# An antibody Fv against Drosophila Pdzd8

The target was PDZ domain-containing protein 8 (Pdzd8) from Drosophila melanogaster, possibly a single domain of it.

Target sequence: HQESLRRASALVSLNFVMQFLFHEFKNSNRVRKWFYRKLSIELDELISKTTTGKLLDKLTIKELELGDQFPDVKSLSVHNVELDKDEQRIENLDLLLDINYVGNFTTSIDADMVLGKKGSITLRVKQLSGMARLQFTRKPYTHWSISFLGDPELILDIESKYQGRQMQSNITNLISNQIRKAVRRKHTLPNYKLRYKP

Starting Fv: VH: QVQLVQSGAEVKKPGASVKVSCKASGYTFTSYVIHWVRQAPGQGLEWIGYIIPMWGLPNYNQKFENRVTMTRDTSTSTAYMELSRLRSEDTAVYYCARASYDSSGYEYFDYWGQGTTLTVSS VL: DIQMTQSPSSLSASVGDRVTITCKASQSVDFSGDSDMNWYQQKPGKAPKLLIYDASNLQSGVPSRFSGSGSGTDFTLTISPVQAEDFATYYCQQSYRWPYTFGAGTKLELK

In silico complex, binder last:
Amino acid sequence: HQESLRRASALVSLNFVMQFLFHEFKNSNRVRKWFYRKLSIELDELISKTTTGKLLDKLTIKELELGDQFPDVKSLSVHNVELDKDEQRIENLDLLLDINYVGNFTTSIDADMVLGKKGSITLRVKQLSGMARLQFTRKPYTHWSISFLGDPELILDIESKYQGRQMQSNITNLISNQIRKAVRRKHTLPNYKLRYKP
Amino acid sequence: QVQLVQSGAEVKKPGASVKVSCKASGYTFTSYVIHWVRQAPGQGLEWIGYIIPMWGLPNYNQKFENRVTMTRDTSTSTAYMELSRLRSEDTAVYYCARASYDSSGYEYFDYWGQGTTLTVSS
Amino acid sequence: DIQMTQSPSSLSASVGDRVTITCKASQSVDFSGDSDMNWYQQKPGKAPKLLIYDASNLQSGVPSRFSGSGSGTDFTLTISPVQAEDFATYYCQQSYRWPYTFGAGTKLELK
């Protein structure tokens, strides 16, 4: 089937280009600062807006590693395109992407907790897969956004410590449960939240 | 061997409060979440909420949030659930249950207390 | 809230029969390739007992005649062959999001 072979070839080229760009830019200060800032915003929201945040005085990002691979795109389709009235530029662009990520994004976060208690979490993303919607829009301002259409497949390696000692596995697994529920709430439609402003 | 032993039956009048205890043994109390679930006579099961004993952090079903308080005492390995402003509809058996999580973070209630019967009548 | 609809509400069976109980969630309870669905057995006057977690995993000490299957919104508990000690009420429960909810129960009775 020639149509299937042409789509497969285009996806191979896309994935090659994206992996190349990822490796060229992953260590740039601008790219790393952008990820640090986005993670810091999510941590600040955790402290201010969750019951768990009431136990936390301060969260500090100790490690942020972008990993060794960019997400692989298994399929790409244009879901919607809207042009301005003069048909000169895009007002809205919806892309649907089937992605598979195995790049080992890693972050380590230290927590200063109430009553002088100390905690830490090292989180590594082993797999993140699912159908994502990548949207460009000019209203109310020009930005990109990304969300998952359903719950993604998410496999995490988590290491956690409390008072300098490794937490029991059931507590680490509880933390994994809480993280997965938070991802579900924030990054799956209709709770479409993650935005990027150029 | 894991065991959850609850306090005895209670009879209360409308408007009063009740505090049910759940004493854990056979495992590290602070390493497992305790949930509370109730069952009205002839009815199914209804989730009330949980407490994380390590941090004393509760999470309540919104239906009960204004009337329920969950606490624990780590020195006695005991969880408590207090329900205030009782109504006849609160007549039920109240269970505590221990939550376990697998390596994928999946949650299930593997051990249950024997239940505490609460009767609310005028 | 996620509504859990069990069917049938009761059924009669003889020892040796194959019994199927269904549970339908009002929305998908899948997460990361797993289904956040548990099954419990409850005998009169007793606390519930966990049978199946994550839709299909048999809890330790539960006989292999119990099995669970399904994904998304549709889940099934199967008992084959039914034994005398299996006459009880069965509940499904989602742990996908707060508040956790249970099905109304399926009572399995001796024919």

Residues are numbered sequentially along each chain, not by an antibody scheme. The site centered on a helical stretch of the target, with Asn170, Asn173, Leu174 and Asn177 followed by the basic Arg180, Lys181, Arg184 and Arg185. The heavy chain covered the asparagines and a patch around target Leu55 and Met113. The light chain faced the basic end and the nearby target Asp151.

All structures and binding outcomes described here were computed predictions, not measured results.

## Variant 1: heavy Ser100

The starting Fv served as the baseline. The first edit put glycine in place of heavy Ser100, a CDR-H3 residue that only grazed target Asn170. The variant ranked far worse, and no reliable binding arrangement emerged. So faint a contact does not explain the loss, but glycine may have loosened the loop. Serine stayed.

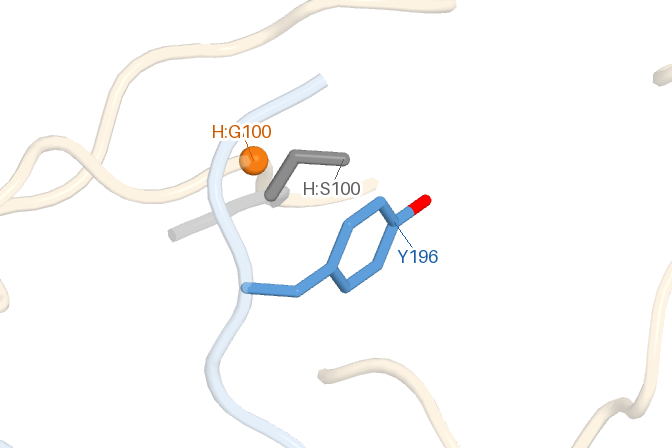
Glycine (orange) in place of heavy Ser100 (gray), with target Tyr196 (blue) and the old binder overlaid on the new pose. Dashes in these pictures mark polar contacts in a single prediction; the discussion ignores those that don't recur across predictions.

## Variant 2: heavy Tyr101

Valine was tried in place of heavy Tyr101, which lay against target Asn173, Leu174 and Asn177 and formed backbone hydrogen bonds to Asn170 and Asn173. The calculation strongly disfavored the edit and could not place the Fv with confidence. Short, branched valine probably could not cover the helix as the ring had, and the baseline stood.

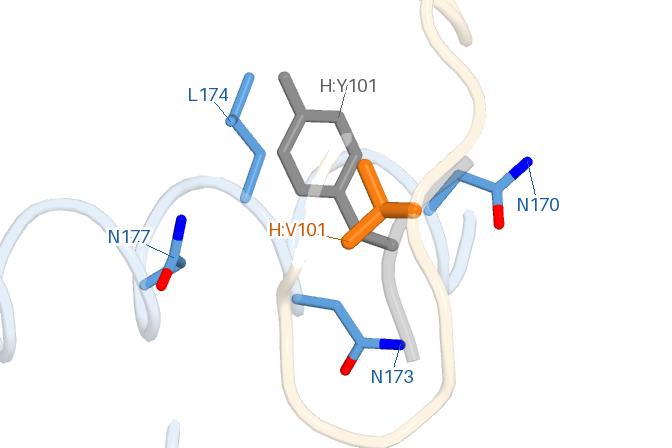
Valine in place of heavy Tyr101, with target Asn170, Asn173, Leu174 and Asn177.

## Variant 3: heavy Tyr50

This variant carried arginine in place of heavy Tyr50, a CDR-H2 residue in marginal contact with target Gln178. It was computed to be highly unfavorable and was dropped. Its contacts were too uncertain to read, but the ring may have supported neighboring loops, or a positive charge may have suited the basic helix poorly.

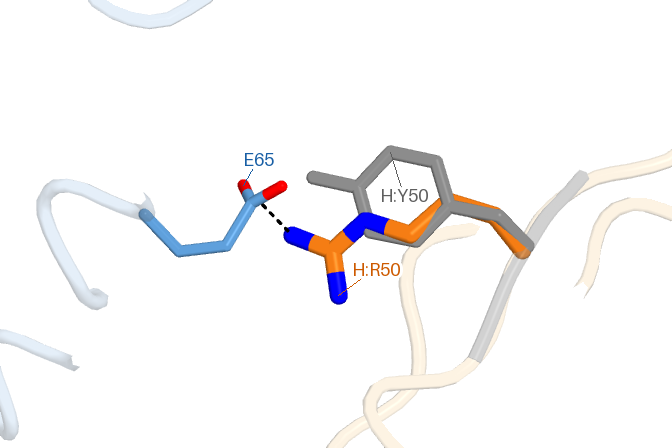
Arginine in place of heavy Tyr50, with target Glu65 and the old binder overlaid on the new pose.

## Variant 4: heavy Ser100

Lysine went in place of heavy Ser100, at the fringe of target Asn170. The variant ranked far below the baseline, gave no dependable complex and was discarded. Since both removing and enlarging the side chain fared badly, serine may have fitted a small polar niche that shaped CDR-H3.

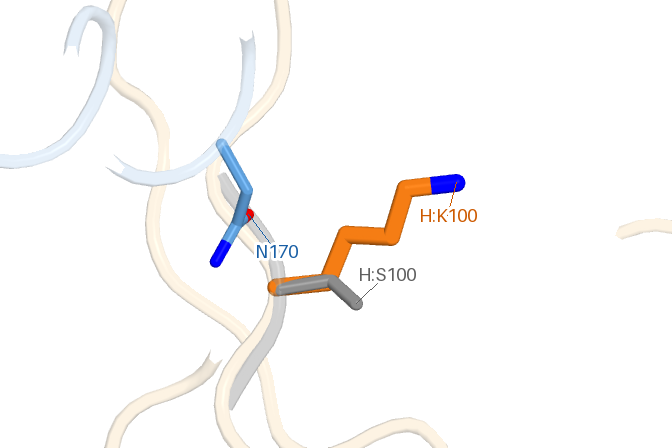
Lysine in place of heavy Ser100, with target Asn170.

## Variant 5: light Trp98

The edit was aspartate in place of light Trp98, a CDR-L3 residue resting on target Gln178 and Lys181. The calculation favored it, and it became the baseline. Aspartate itself scarcely reached Lys181, but heavy Glu107 gained a salt bridge to that lysine, while heavy Trp55 left target Met113. A small acid probably suited these basic surroundings better than a bulky ring.

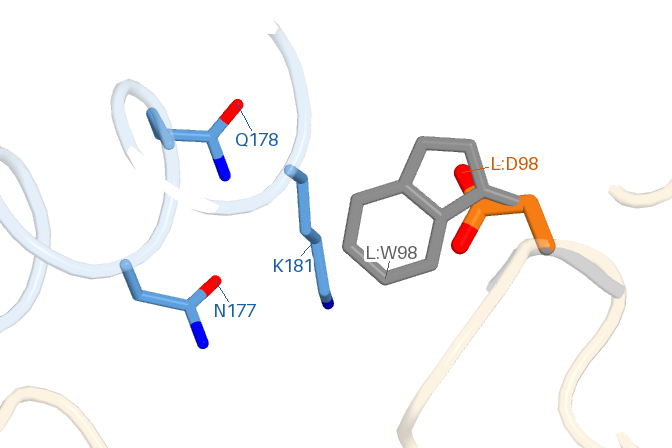
Aspartate in place of light Trp98, with target Asn177, Gln178 and Lys181.

## Variant 6: heavy Asp102 and light Ser32

Isoleucine in place of heavy Asp102 came with tryptophan in place of light Ser32. The aspartate's backbone had bonded to target Asn173, while the serine had touched target Glu153 and hydrogen-bonded with Asp151 and the Leu154 backbone. The pair ranked much worse and was set aside, with no trustworthy pose. Tryptophan may have crowded a close polar fit, though neither edit was tested alone.

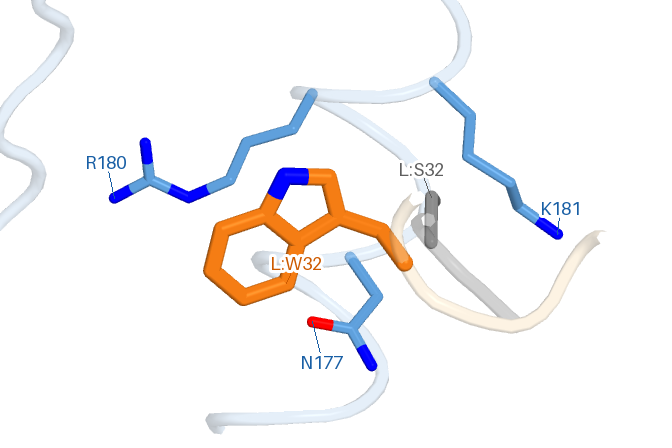
Tryptophan in place of light Ser32, with target Asn177, Arg180 and Lys181 and the old binder overlaid on the new pose.

## Variant 7: light Phe31 and Arg97

This variant had lysine in place of light Phe31 and asparagine in place of light Arg97. The ring had covered target Asp151, Arg180, Val183 and Arg184, and the arginine had brushed target Arg184 and Thr188. The ranking was essentially unchanged, so the baseline remained. Light Asn97 hydrogen-bonded to Arg184, whereas light Lys31 packed only against the like-charged Arg180. A gain and a loss may have cancelled.

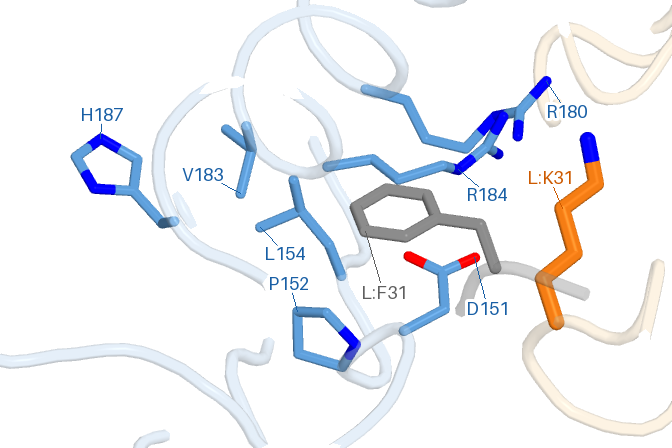
Lysine in place of light Phe31, with target Asp151, Arg180, Val183 and Arg184.

## Variant 8: heavy Tyr32

Lysine was introduced in place of heavy Tyr32, a CDR-H1 residue that leaned on target Asn170. The edit was heavily disfavored by the calculation and was not kept. The complex could not be modelled reliably, but a flexible, charged chain was plausibly a poor substitute for a flat ring against the asparagine.

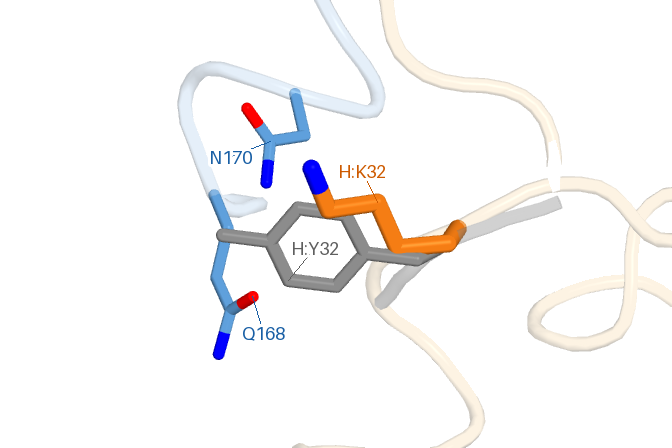
Lysine in place of heavy Tyr32, with target Gln168 and Asn170.

## Variant 9: light Asp36 and Arg97

Tyrosine in place of light Asp36 accompanied aspartate in place of light Arg97. Asp36 had formed a salt bridge with target Arg184, and Arg97 had skimmed target Arg184 and Thr188. The variant ranked better, and both edits entered the baseline.

Light Tyr36 lay against Arg184 and hydrogen-bonded to it, while light Asp97 formed a salt bridge with target Arg185. Elsewhere, the heavy Glu107 bridge was lost, and light Asp30 came close to the like-charged target Asp151. Reversing a positive charge beside the arginines probably helped, although the two contributions could not be separated.

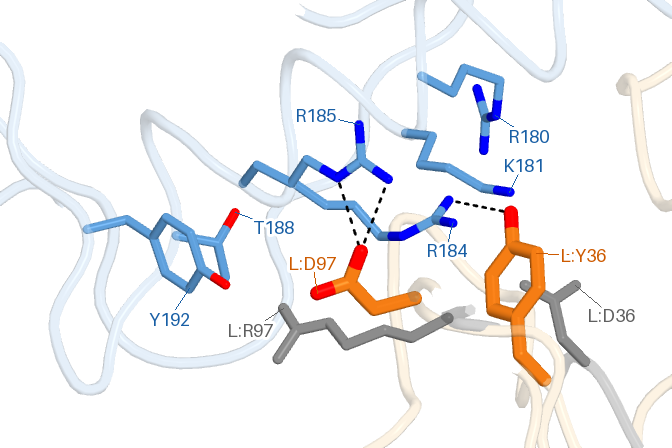
Tyrosine in place of light Asp36 and aspartate in place of light Arg97, with target Arg180, Lys181, Arg184 and Arg185.

## Variant 10: heavy Gly105 and light Ser32

The edits were leucine in place of heavy Gly105 and glutamine in place of light Ser32. The glycine's backbone had bonded to target Asn177. The serine had nestled along target Asp151 to Leu154, hydrogen-bonding there and to Arg180. Together the edits were computed to be very unfavorable, and neither was retained. No convincing pose was found, perhaps because one or both positions lacked room for a larger side chain.

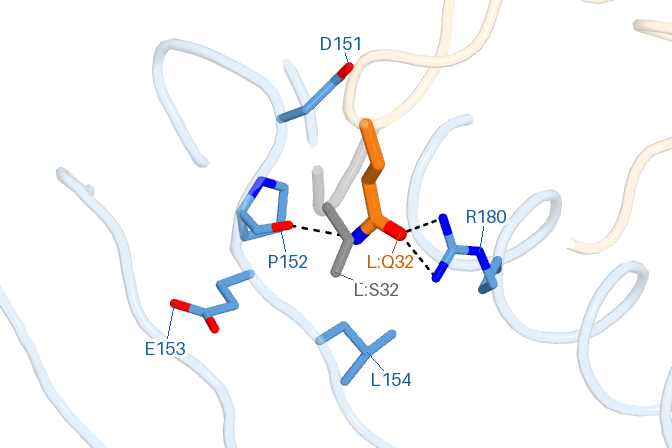
Glutamine in place of light Ser32, with target Asp151, Pro152, Glu153, Leu154 and Arg180.

## Variant 11: heavy Leu57 and light Asp30

Phenylalanine stood in place of heavy Leu57, and arginine in place of light Asp30. The leucine had contacted target Thr51, Thr52, Lys54 and Leu55, and the aspartate had sat against target Asp151. Favored by the calculation, this variant became the baseline.

Light Arg30 formed a salt bridge with Asp151. Heavy Phe57 met target Thr52, Leu55 and Met113, and heavy Trp55 regained Met113 while leaving Leu55. Turning repulsion into attraction was a likely benefit, but the rearranged hydrophobic packing may also have contributed.

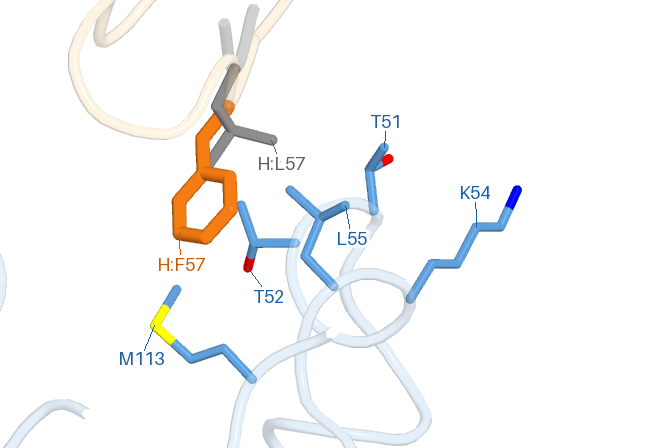
Phenylalanine in place of heavy Leu57, with target Thr51, Thr52, Lys54, Leu55 and Met113.

## Variant 12: heavy Ser100 and Asp102

Threonine in place of heavy Ser100 was combined with isoleucine in place of heavy Asp102. The serine had lightly touched target Asn170, and the aspartate had made a backbone hydrogen bond to target Asn173. The variant ranked far worse, leaving the baseline intact. With the pose unresolved, contacts offered no explanation, though side chains that branch near the backbone may have distorted CDR-H3.

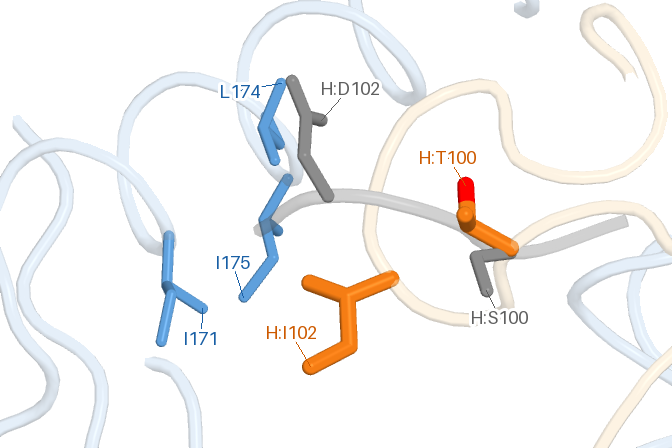
Threonine and isoleucine in place of heavy Ser100 and Asp102, with target Ile171, Leu174 and Ile175 and the old binder overlaid on the new pose.

## Variant 13: light Arg30 and Tyr96

Here tyrosine went in place of light Arg30, and serine in place of light Tyr96. Arg30 had paired with target Asp151, and Tyr96 had rested on target Arg184, also bonding to it through the backbone. The calculation disfavored the combination, which was dropped. Light Tyr30 touched Asp151 without a salt bridge, and light Ser96 exchanged packing for another hydrogen bond to Arg184, while light Tyr36 lost its own. The new bond apparently did not repay these losses.

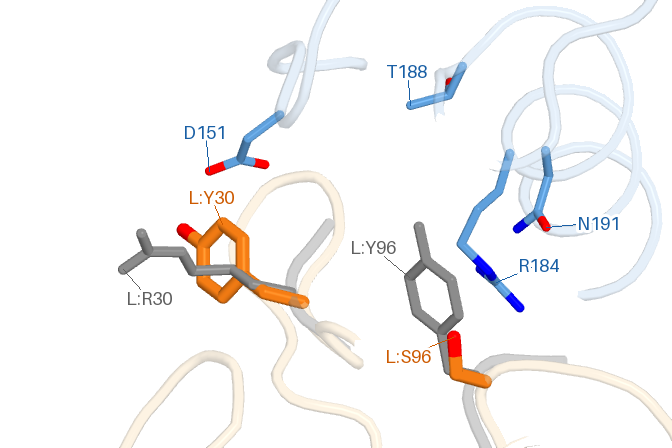
Tyrosine in place of light Arg30 and serine in place of light Tyr96, with target Asp151, Arg184, Thr188 and Asn191.

## Variant 14: heavy Pro58 and light Phe31

Leucine in place of heavy Pro58 was paired with tryptophan in place of light Phe31. The proline had just reached target Thr51, and the phenylalanine had lain among target Pro152, Leu154, Arg180, Val183 and Arg184. The edits were computed to be roughly neutral and were not carried forward. Heavy Leu58 made backbone hydrogen bonds to Thr51 and touched target Thr52, while light Trp31 kept the ring's contacts and hydrogen-bonded to target Thr188. Losses elsewhere, including heavy Trp55's contact with target Tyr162, may have offset these additions.

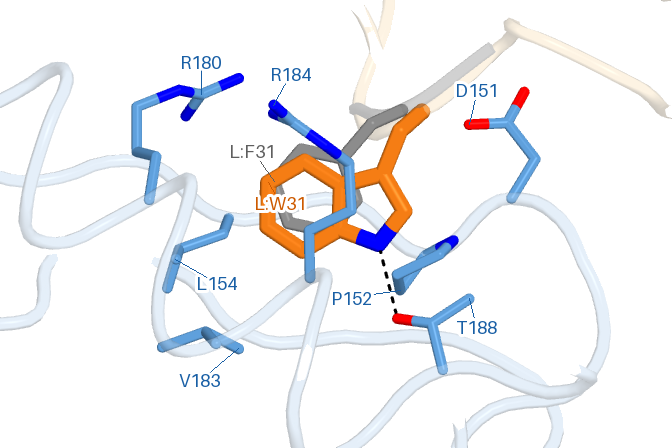
Tryptophan in place of light Phe31, with target Pro152, Leu154, Arg180, Val183, Arg184 and Thr188.

## The resulting design

Variant 11 was the best overall, ranking far better than the start with a confidently predicted interface. It carried heavy Phe57 and light Arg30, Tyr36, Asp97 and Asp98.

Final Fv: VH: QVQLVQSGAEVKKPGASVKVSCKASGYTFTSYVIHWVRQAPGQGLEWIGYIIPMWGFPNYNQKFENRVTMTRDTSTSTAYMELSRLRSEDTAVYYCARASYDSSGYEYFDYWGQGTTLTVSS VL: DIQMTQSPSSLSASVGDRVTITCKASQSVRFSGDSYMNWYQQKPGKAPKLLIYDASNLQSGVPSRFSGSGSGTDFTLTISPVQAEDFATYYCQQSYDDPYTFGAGTKLELK

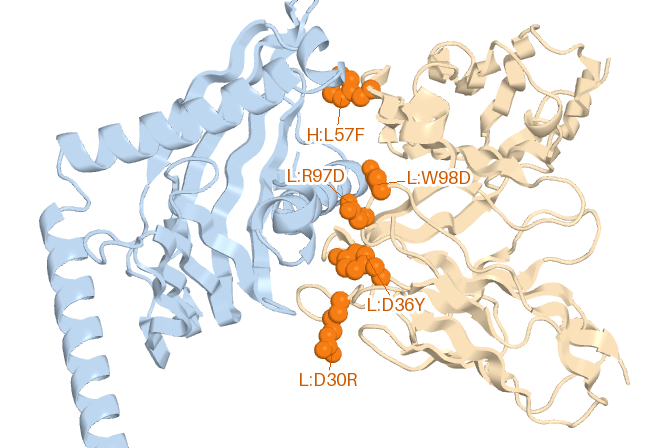
The whole final complex, with the target pale blue, the binder pale orange and side chains that differ from the start as orange spheres.

## What the target asked of a binder

The predictions favored matching charge locally. Light Asp34, Asp97 and Asp98 between them paired with target Arg180, Lys181 and Arg185, while light Arg30 answered target Asp151. Aromatic side chains supplied much of the packing: light Phe31, Tyr36 and Tyr96 around target Arg184, heavy Trp55 and Phe57 at target Met113, and heavy Tyr32 and Tyr101 along the asparagine-rich helix.

They also favored preserving heavy Tyr50 and the CDR-H3 loop, with its small Ser100 and its backbone bonds to the helix. Heavy Asp102, heavy Gly105 and light Ser32 seemed best left alone, though they were edited only in pairs. The things to avoid were losing the heavy-chain tyrosines, adding bulk at close backbone contacts and, probably, setting like charges side by side.